# Mutating a nanobody against a bAvd-like protein

Our target was a bacterial bAvd-like domain-containing protein.

Target sequence: MSSGSIPTVYVQWETFLHWLLDRTEGFPKRLRFTLTSRIDNRALDVFERLVEARYSRDKINLLSAINRDLEILRLLLRIAHDRRALDHRAFDHATVQIDTTGRMIGGWLRQQRQRSNTR

Starting nanobody, numbered sequentially along the chain: DVQLQASGGGSVQAGGSLRLSCVASQNLSDLFAVGWYRQVPGSQRERVALIAKSKIIYAGSVEGRFTISRDNAKNSIYLQMNNLKPEDSAVYYCRAFREGLYWGQGTQVTVSS

Structure prediction before any mutation:
């Protein structure tokens, strides 16, 4: 699931990552070493794995790890919203971006699994 | 292409300190993020510290002990490593982010108990 005529998942996530890091910079200081740090690092893990998956022969493991990271990130962002560190519009935006990325990863993962099934 | 040159590694006893330096061939402000990674042979590289835009992000295992800093005038980033532990022994790399992976040459850090 990628094309030269469509923004790649890497560019989409990088754009979202910029937005997310700006948002978490505004989180209350009391959340700095817990929620903020966990969100920032999880989002960076996704980005780095996306970059690595482009060149790695171990794509299935990397893409599966991204799916797990996205699930955890959804939960962390819901907690941020519940603690009023992230308003409703920002939470909705983040959810849309994570869901869109997840669909792209799912398609990529299905493609890779079909290749491994051909012997 | 961004060329990165890391230096400052060495051997130190547990509890000691080292300061790593990394000089970039290009203006650091052109990069999405720059930072330090480490690798023990046979393991995946681990993100230690990163500057992404104005944010600084540390691995939990080094938070409070390591400090990353940047000097844009010298196109350099630094890693001050305090209270070193044997598990900090690794080859340390500086890395620049754009689309793609840019690694500097590594510098060995060895911490003896």

Every structure here was computed, and every change in binding reflects how a prediction model rated the interface, so nothing was measured.

## 1. F32Y/A52L/L101F

Our first mutant changed all three binding loops. In CDR1, Phe32 lay against the target's Leu17, His18 and Phe47. In CDR2, Ala52 only grazed target Leu21, and in CDR3, Leu101 rested on target Val51.

Together, the mutations were predicted to boost binding, and this became the parent sequence, the design to build on. The nanobody shifted its position. Tyr32 hydrogen-bonded to the target's Glu14 and His18, Leu52 reached its Leu17 and His18, and Phe101 spread across its Glu48, Val51 and Glu52. The binder's Lys55 traded a salt bridge to target Asp40 for bridges to Asp22 and Glu25, and the backbone of binder Tyr58 bonded to target Asn41. An added hydroxyl and fuller packing may both have helped, but we could credit no single mutation.

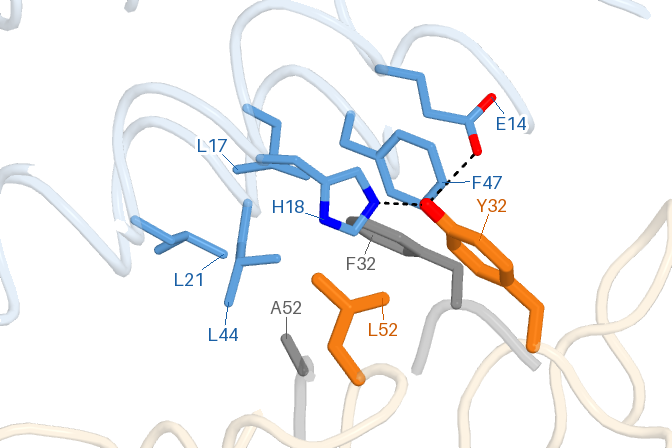
F32Y and A52L near target Glu14, Leu17, His18 and Phe47, with old side chains in gray, new ones in orange and target residues in blue. These views use one predicted model apiece and draw its polar contacts as dashes; the discussion ignores those that don't recur across predictions.

## 2. L50I/I57V/F101L

Next came Leu50 and Ile57 in CDR2, both touching target Leu44, along with the newly placed Phe101.

This combination was predicted to be harmless but no improvement, so the parent sequence stayed. Ile50 and Val57 still met target Leu44, with Val57 also reaching Leu21, while Leu101 kept target Val51 and Glu52 but lost Glu48. Similar hydrophobic side chains seemed acceptable here, although gains and losses could have cancelled.

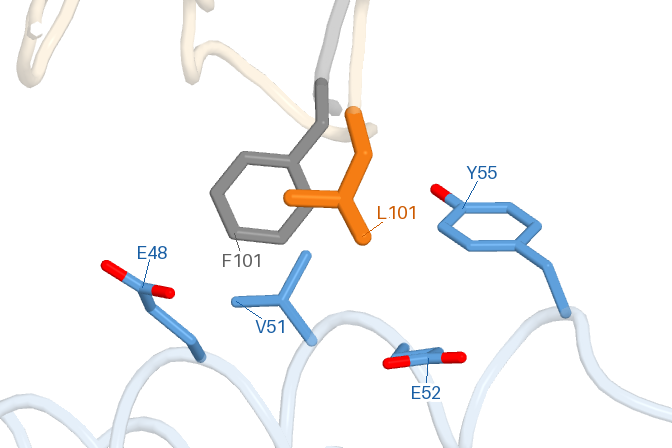
F101L beside target Glu48, Val51, Glu52 and Tyr55.

## 3. S54G

Ser54, in CDR2, had no consistent contact with the target.

Replacing it with glycine was predicted to stabilize the complex, and we carried the mutation forward. Gly54 made no consistent contact either, so the contacts did not explain the gain. Glycine allows backbone angles that other residues resist, which may have eased the turn between the binder's Lys53 and Lys55.

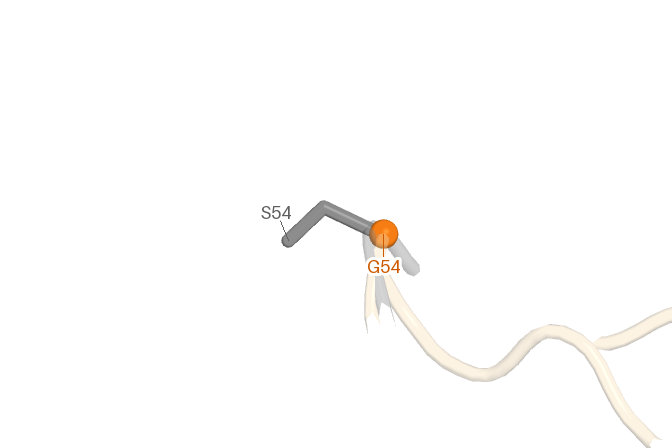
S54G, with no target residue close enough to be drawn.

## 4. F101I

In the new parent sequence, Phe101 lay across the target's Glu48 and Val51.

Isoleucine here was predicted to diminish binding sharply, and we kept phenylalanine. Ile101 touched target Val51 and Glu52 but missed Glu48. Farther off, the binder lost its hydrogen bonds from Tyr32 to target Glu14 and from the Tyr58 backbone to target Asn41. Being hydrophobic was apparently not enough, and the flat ring may have helped seat the whole nanobody.

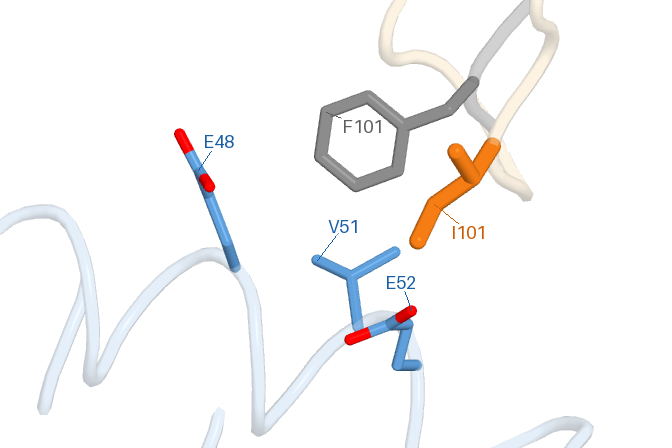
F101I beside target Glu48, Val51 and Glu52.

## 5. F101R

What about a positive charge in place of that ring, next to the target's acidic Glu48 and nonpolar Val51?

Arginine was predicted to be very harmful and was dropped. Arg101 did form a salt bridge with target Glu52 and still touched Val51, but it left Glu48, and the binder's Tyr32 lost its hydrogen bonds to target Glu14 and His18. An exposed salt bridge competes with water, and this one probably could not repay those losses.

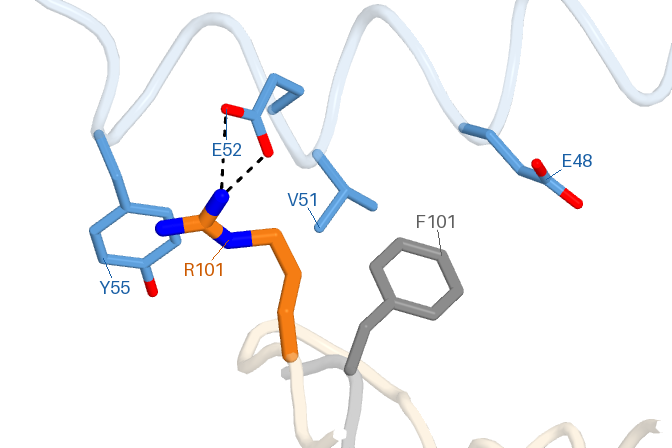
F101R among target Glu48, Val51, Glu52 and Tyr55.

## 6. Y32T/L50V/E99W

Here, Tyr32 had been hydrogen-bonding to target Glu14 and His18 and leaning on Phe47. The binder's Leu50 touched target Leu44, while its Glu99, in CDR3, just brushed target Arg54 and Tyr55.

The mutant was predicted to destabilize the complex severely, and we set it aside. Trp99 found new target surface at Ile6, Pro7, Tyr10 and Arg54. However, Thr32 kept only the bond to target Glu14, and Val50 fell out of regular contact. Gains at the rim may not have covered losses nearer the center, though the tryptophan itself could also have contributed.

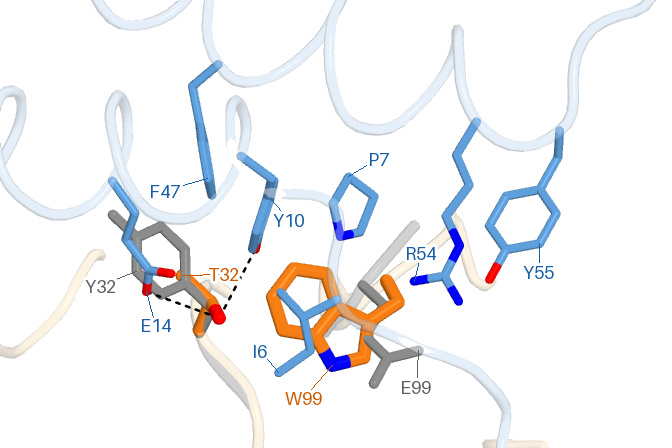
E99W and Y32T near target Ile6, Pro7, Tyr10, Glu14, Arg54 and Tyr55, with the old binder laid onto the new pose.

## 7. Y32V/K53F/F101K

This mutant replaced Tyr32 and Phe101, the rings over target Phe47 and Val51, and also CDR2's Lys53, which lay against target His18.

Binding was predicted to diminish greatly, leaving the parent sequence in place. Phe53 covered the target's Glu14, Leu17 and His18, but Val32 merely touched Glu14, without hydrogen bonds, and Lys101 met only target Tyr55. A new ring in CDR2 seemingly could not replace those removed, although the individual effects remained tangled.

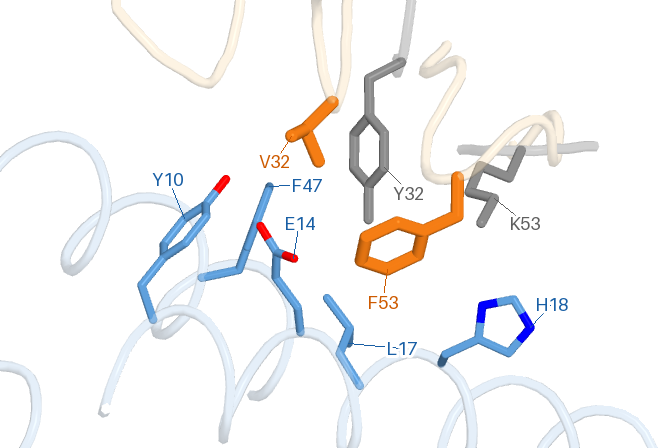
Y32V and K53F near target Glu14, Leu17, His18 and Phe47.

## 8. Y32M/K53T/I57L

Again we changed Tyr32 and Lys53, both in contact with target His18, this time with Ile57, which rested on target Leu44.

The set was predicted to be highly harmful and went no further. Met32 touched target Tyr10 and Glu14 but had no hydroxyl to offer, and the shorter Thr53 only skimmed target Glu14 and His18. Leu57 met target Leu21 and Leu44, while the backbone bond from binder Tyr58 to target Asn41 disappeared. The lost polar contacts were a plausible cause.

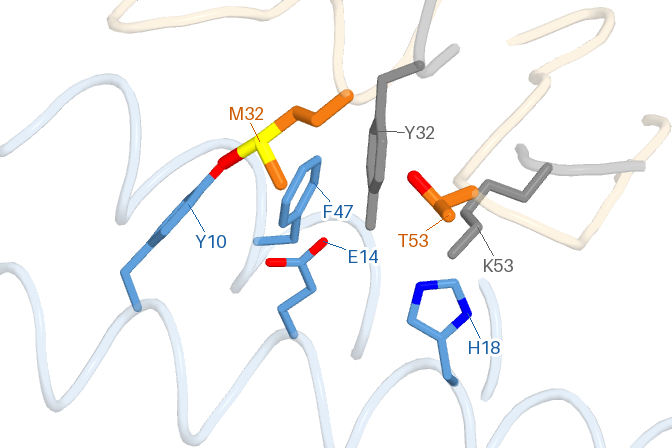
Y32M and K53T near target Tyr10, Glu14, His18 and Phe47.

## 9. L52W/Y58T/E99P

Leu52 sat against target His18, Tyr58 bonded to target Asn41 through its backbone, and Glu99 lay at the fringe, near target Arg54 and Tyr55.

Changing all three was predicted to leave binding about the same, so we retained the parent sequence. Trp52 spread over the target's Glu14, Leu17, His18, Leu21, Leu44 and Phe47. Thr58 preserved the backbone bond, and Pro99 made one to target Tyr55. Meanwhile, the binder's Tyr32 lost its bond to target His18 and its contact with Phe47. The large indole may have gained ground at that tyrosine's expense.

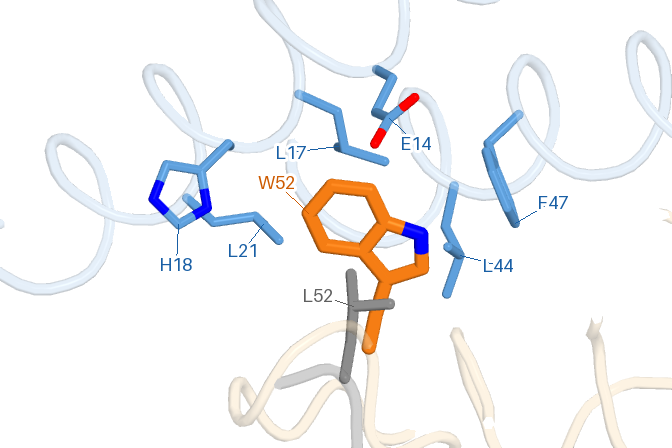
L52W among target Glu14, Leu17, His18, Leu21, Leu44 and Phe47.

## 10. F97I

Phe97, in CDR3, nestled against the target's Phe47 and Val51.

Isoleucine was predicted to destabilize the complex, so Phe97 stayed. Ile97 lost both contacts and made only a glancing one with target Glu48. The shorter side chain probably could not fill the space that the ring had occupied on this hydrophobic patch.

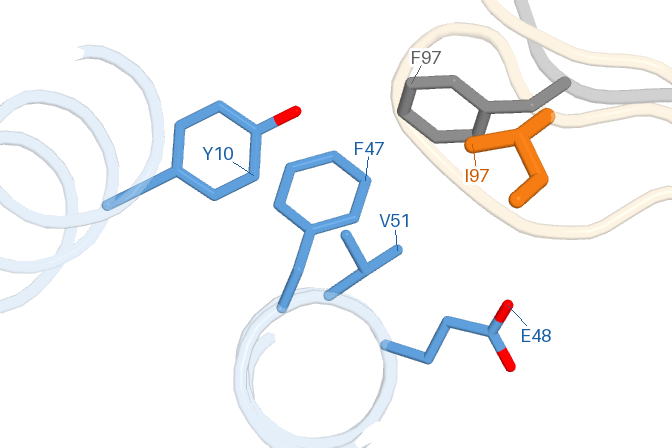
F97I near target Tyr10, Phe47, Glu48 and Val51.

## 11. A59T

Ala59, in CDR2, had only faint contact with the target's Ser37 and Asn41.

Threonine was predicted to be harmless, with no gain to carry forward. Thr59 made no lasting contact, suggesting that this position contributed little. Notice that the binder's Phe101 lost touch with target Glu48 at no apparent cost, so that contact alone was unlikely to explain the ring's value.

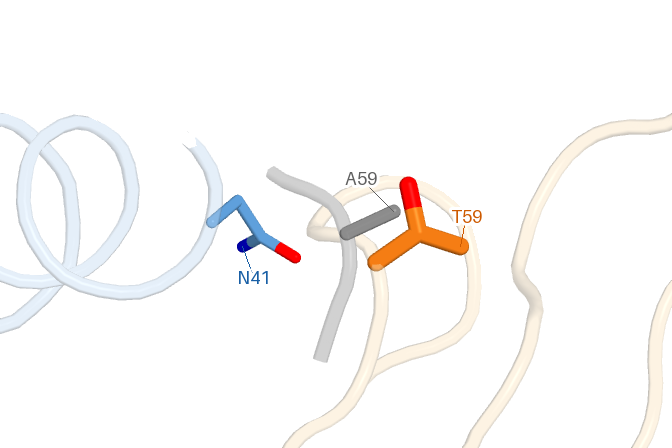
A59T near target Asn41.

## 12. I57L

Now we saw I57L alone, replacing the isoleucine on target Leu44 with its isomer.

Even this small change was predicted to diminish binding, and it was not kept. Leu57 touched target Leu21 and Leu44, but the neighboring backbone of binder Tyr58 again lost its bond to target Asn41. Isoleucine and valine both branch close to the backbone, and the bond had survived with either. That shape may have held the strand in position.

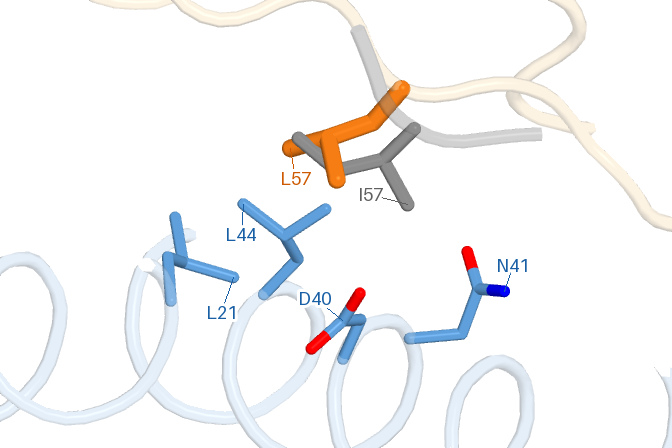
I57L among target Leu21, Asp40, Asn41 and Leu44.

## 13. I57L/R95K/F101N

The same mutation then came with two in CDR3, where Arg95 formed a salt bridge with target Glu48 and Phe101 covered target Glu48 and Val51.

Collectively, they were predicted to destabilize the complex greatly, and we passed over them. Lys95 preserved the salt bridge, but the small, polar Asn101 touched only target Val51. The binder's hydrogen bonds from Tyr32 to target Glu14 and from Tyr58 to target Asn41 were gone. Losing the ring probably compounded the cost of Leu57, while the lysine's share stayed unknown.

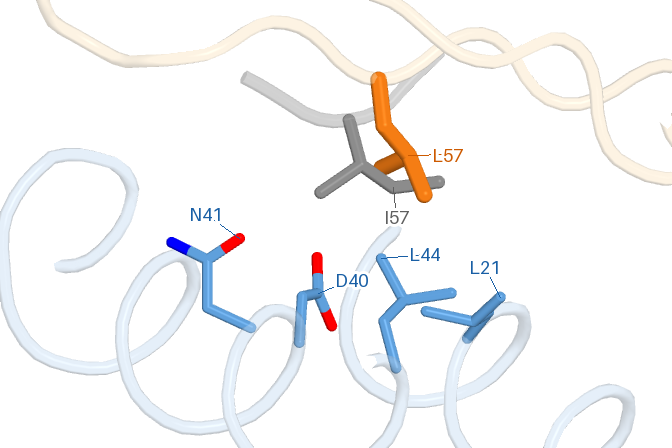
I57L in the triple mutant, near target Leu21, Asp40, Asn41 and Leu44.

## 14. F101P

Returning to Phe101, over target Glu48 and Val51, we came to proline.

This mutation was predicted to be harmful, though less so than isoleucine or arginine, and the parent sequence stood. Pro101 touched target Val51 and Tyr55, and the binder's Lys53 gained a salt bridge to target Glu14. The binder's Tyr32 kept its hydrogen bonds, which may have softened the loss of the aromatic surface.

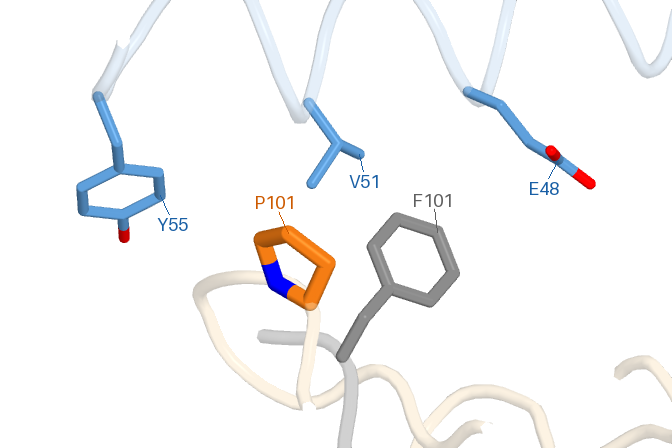
F101P beside target Glu48, Val51 and Tyr55.

## 15. K53T/Y58R/F97I

These mutations replaced Lys53 on target His18, Tyr58 at target Asn41, and Phe97 on target Phe47 and Val51.

The prediction was for steeply diminished binding, so none was adopted. Thr53 still touched target His18, but Arg58 lost the backbone bond, and Ile97 reached target Phe47 without Val51. Since F97I alone had been unfavorable, it likely explained part of the drop, with the CDR2 changes perhaps adding the rest.

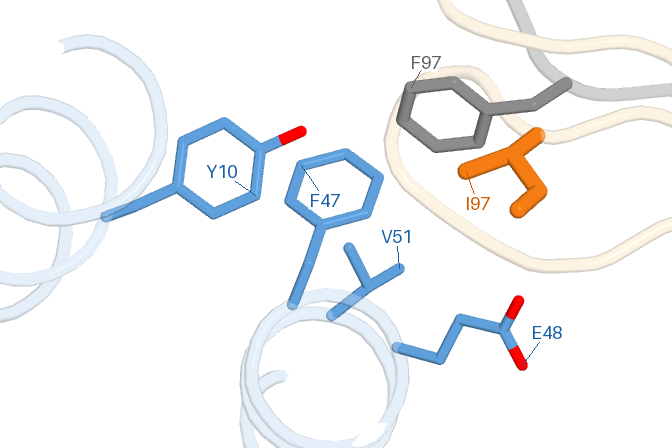
F97I in the triple mutant, near target Tyr10, Phe47, Glu48 and Val51.

## 16. Y32T/Y58R/F101R

This mutant exchanged three aromatic residues: Tyr32, bonded to target Glu14 and His18; Tyr58, bonded to target Asn41; and Phe101, lying on target Glu48 and Val51.

It was predicted to be severely harmful and was discarded. Neither Thr32 nor Arg58 held a consistent contact, and Arg101 lay toward target Glu52 and Tyr55. F101R had carried a large predicted cost alone, so we could not tell how much the others added.

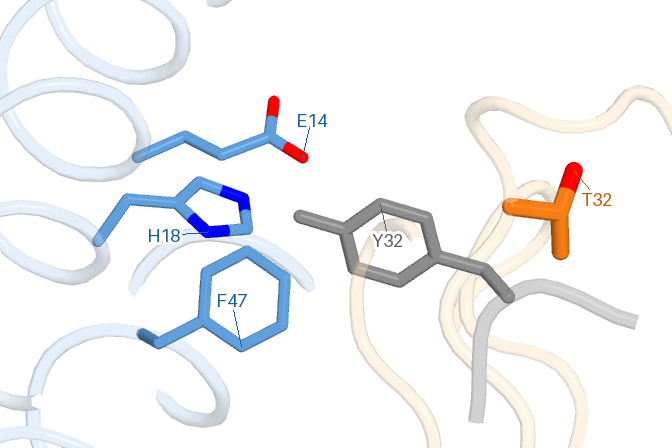
Y32T near target Glu14, His18 and Phe47.

## 17. F101L

Here F101L appeared by itself, restoring the starting leucine where the ring touched target Glu48 and Val51.

The reversion was predicted to destabilize the complex, and phenylalanine remained. Leu101 touched target Val51 and Glu52, probably fitting the helix less well than a flat ring. This supported a role for L101F in the first mutant's gain. The neutral result for mutant 2 may have reflected its accompanying mutations or its earlier parent sequence.

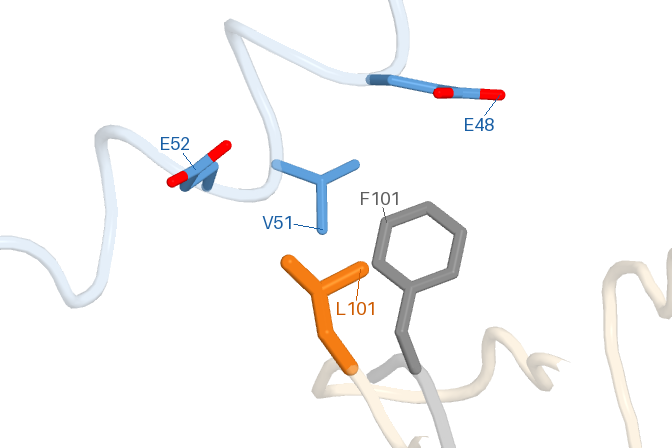
F101L beside target Glu48, Val51 and Glu52.

## 18. E99G

Glu99 made only light contact with the target's Arg54 and Tyr55.

Removing its side chain was predicted to be helpful, and the mutant became the parent sequence. Gly99 merely grazed target Tyr55, so the contacts offered no explanation. Glycine may have relaxed the CDR3 turn between the binder's Phe97 and Phe101, or helped by removing a negative charge near an acidic surface.

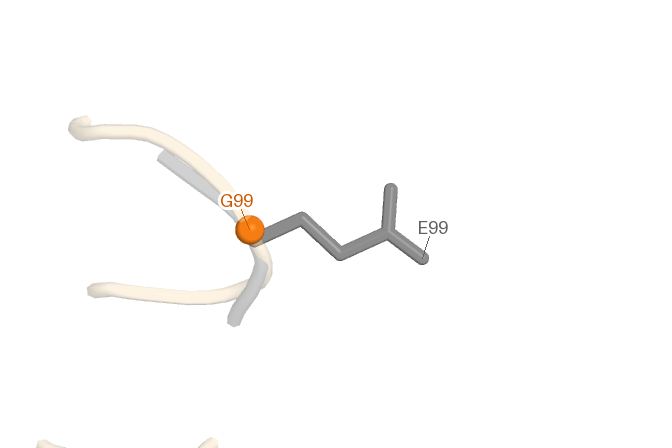
E99G, with no target residue near enough to be drawn.

## What this target wants from a binder

That last mutant was the best overall. It carried F32Y/A52L/S54G/E99G/L101F, had a confidently modelled interface, and was predicted to bind far better than the starting nanobody.

Final sequence: DVQLQASGGGSVQAGGSLRLSCVASQNLSDLYAVGWYRQVPGSQRERVALILKGKIIYAGSVEGRFTISRDNAKNSIYLQMNNLKPEDSAVYYCRAFRGGFYWGQGTQVTVSS

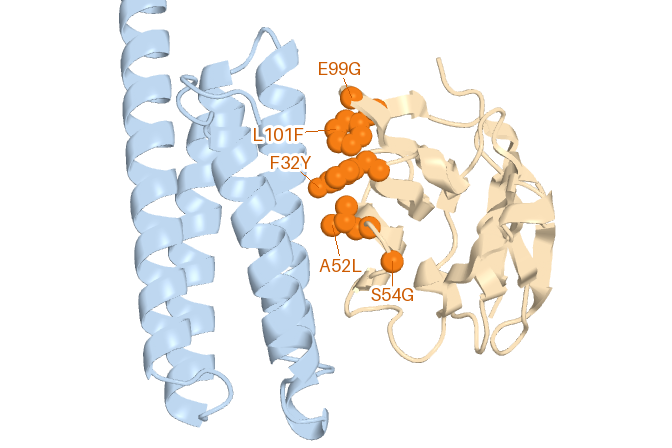
The final complex, with the target in pale blue, the binder in pale orange and side chains that differ from the start as orange spheres.

The predictions favored aromatic rings against the target's helices. The clearest cases were Phe97 and Phe101, around target Phe47, Glu48 and Val51. Tyr32 added hydrogen bonds to target Glu14 and His18, though it was only ever changed alongside other residues. In CDR2, the favored design placed hydrophobic Leu50 and Ile57 on target Leu44, and Leu52 on target His18. Glycine was preferred to the starting residues at binder positions 54 and 99.

Polar partners completed the modelled interface. Framework Tyr37 and Arg47, never mutated, engaged target Glu48, with Arg47 also reaching target Asn41 and Asp45. The binder's Arg95 paired with target Glu48, its Lys55 with target Asp22 and Glu25, and its Tyr58 backbone with target Asn41.

The predictions argued against giving up the CDR3 rings, even for a salt bridge, and against leucine at binder position 57. They also discouraged combinations that removed Tyr32, and showed no net reward for mutants that covered more of the target while losing established contacts.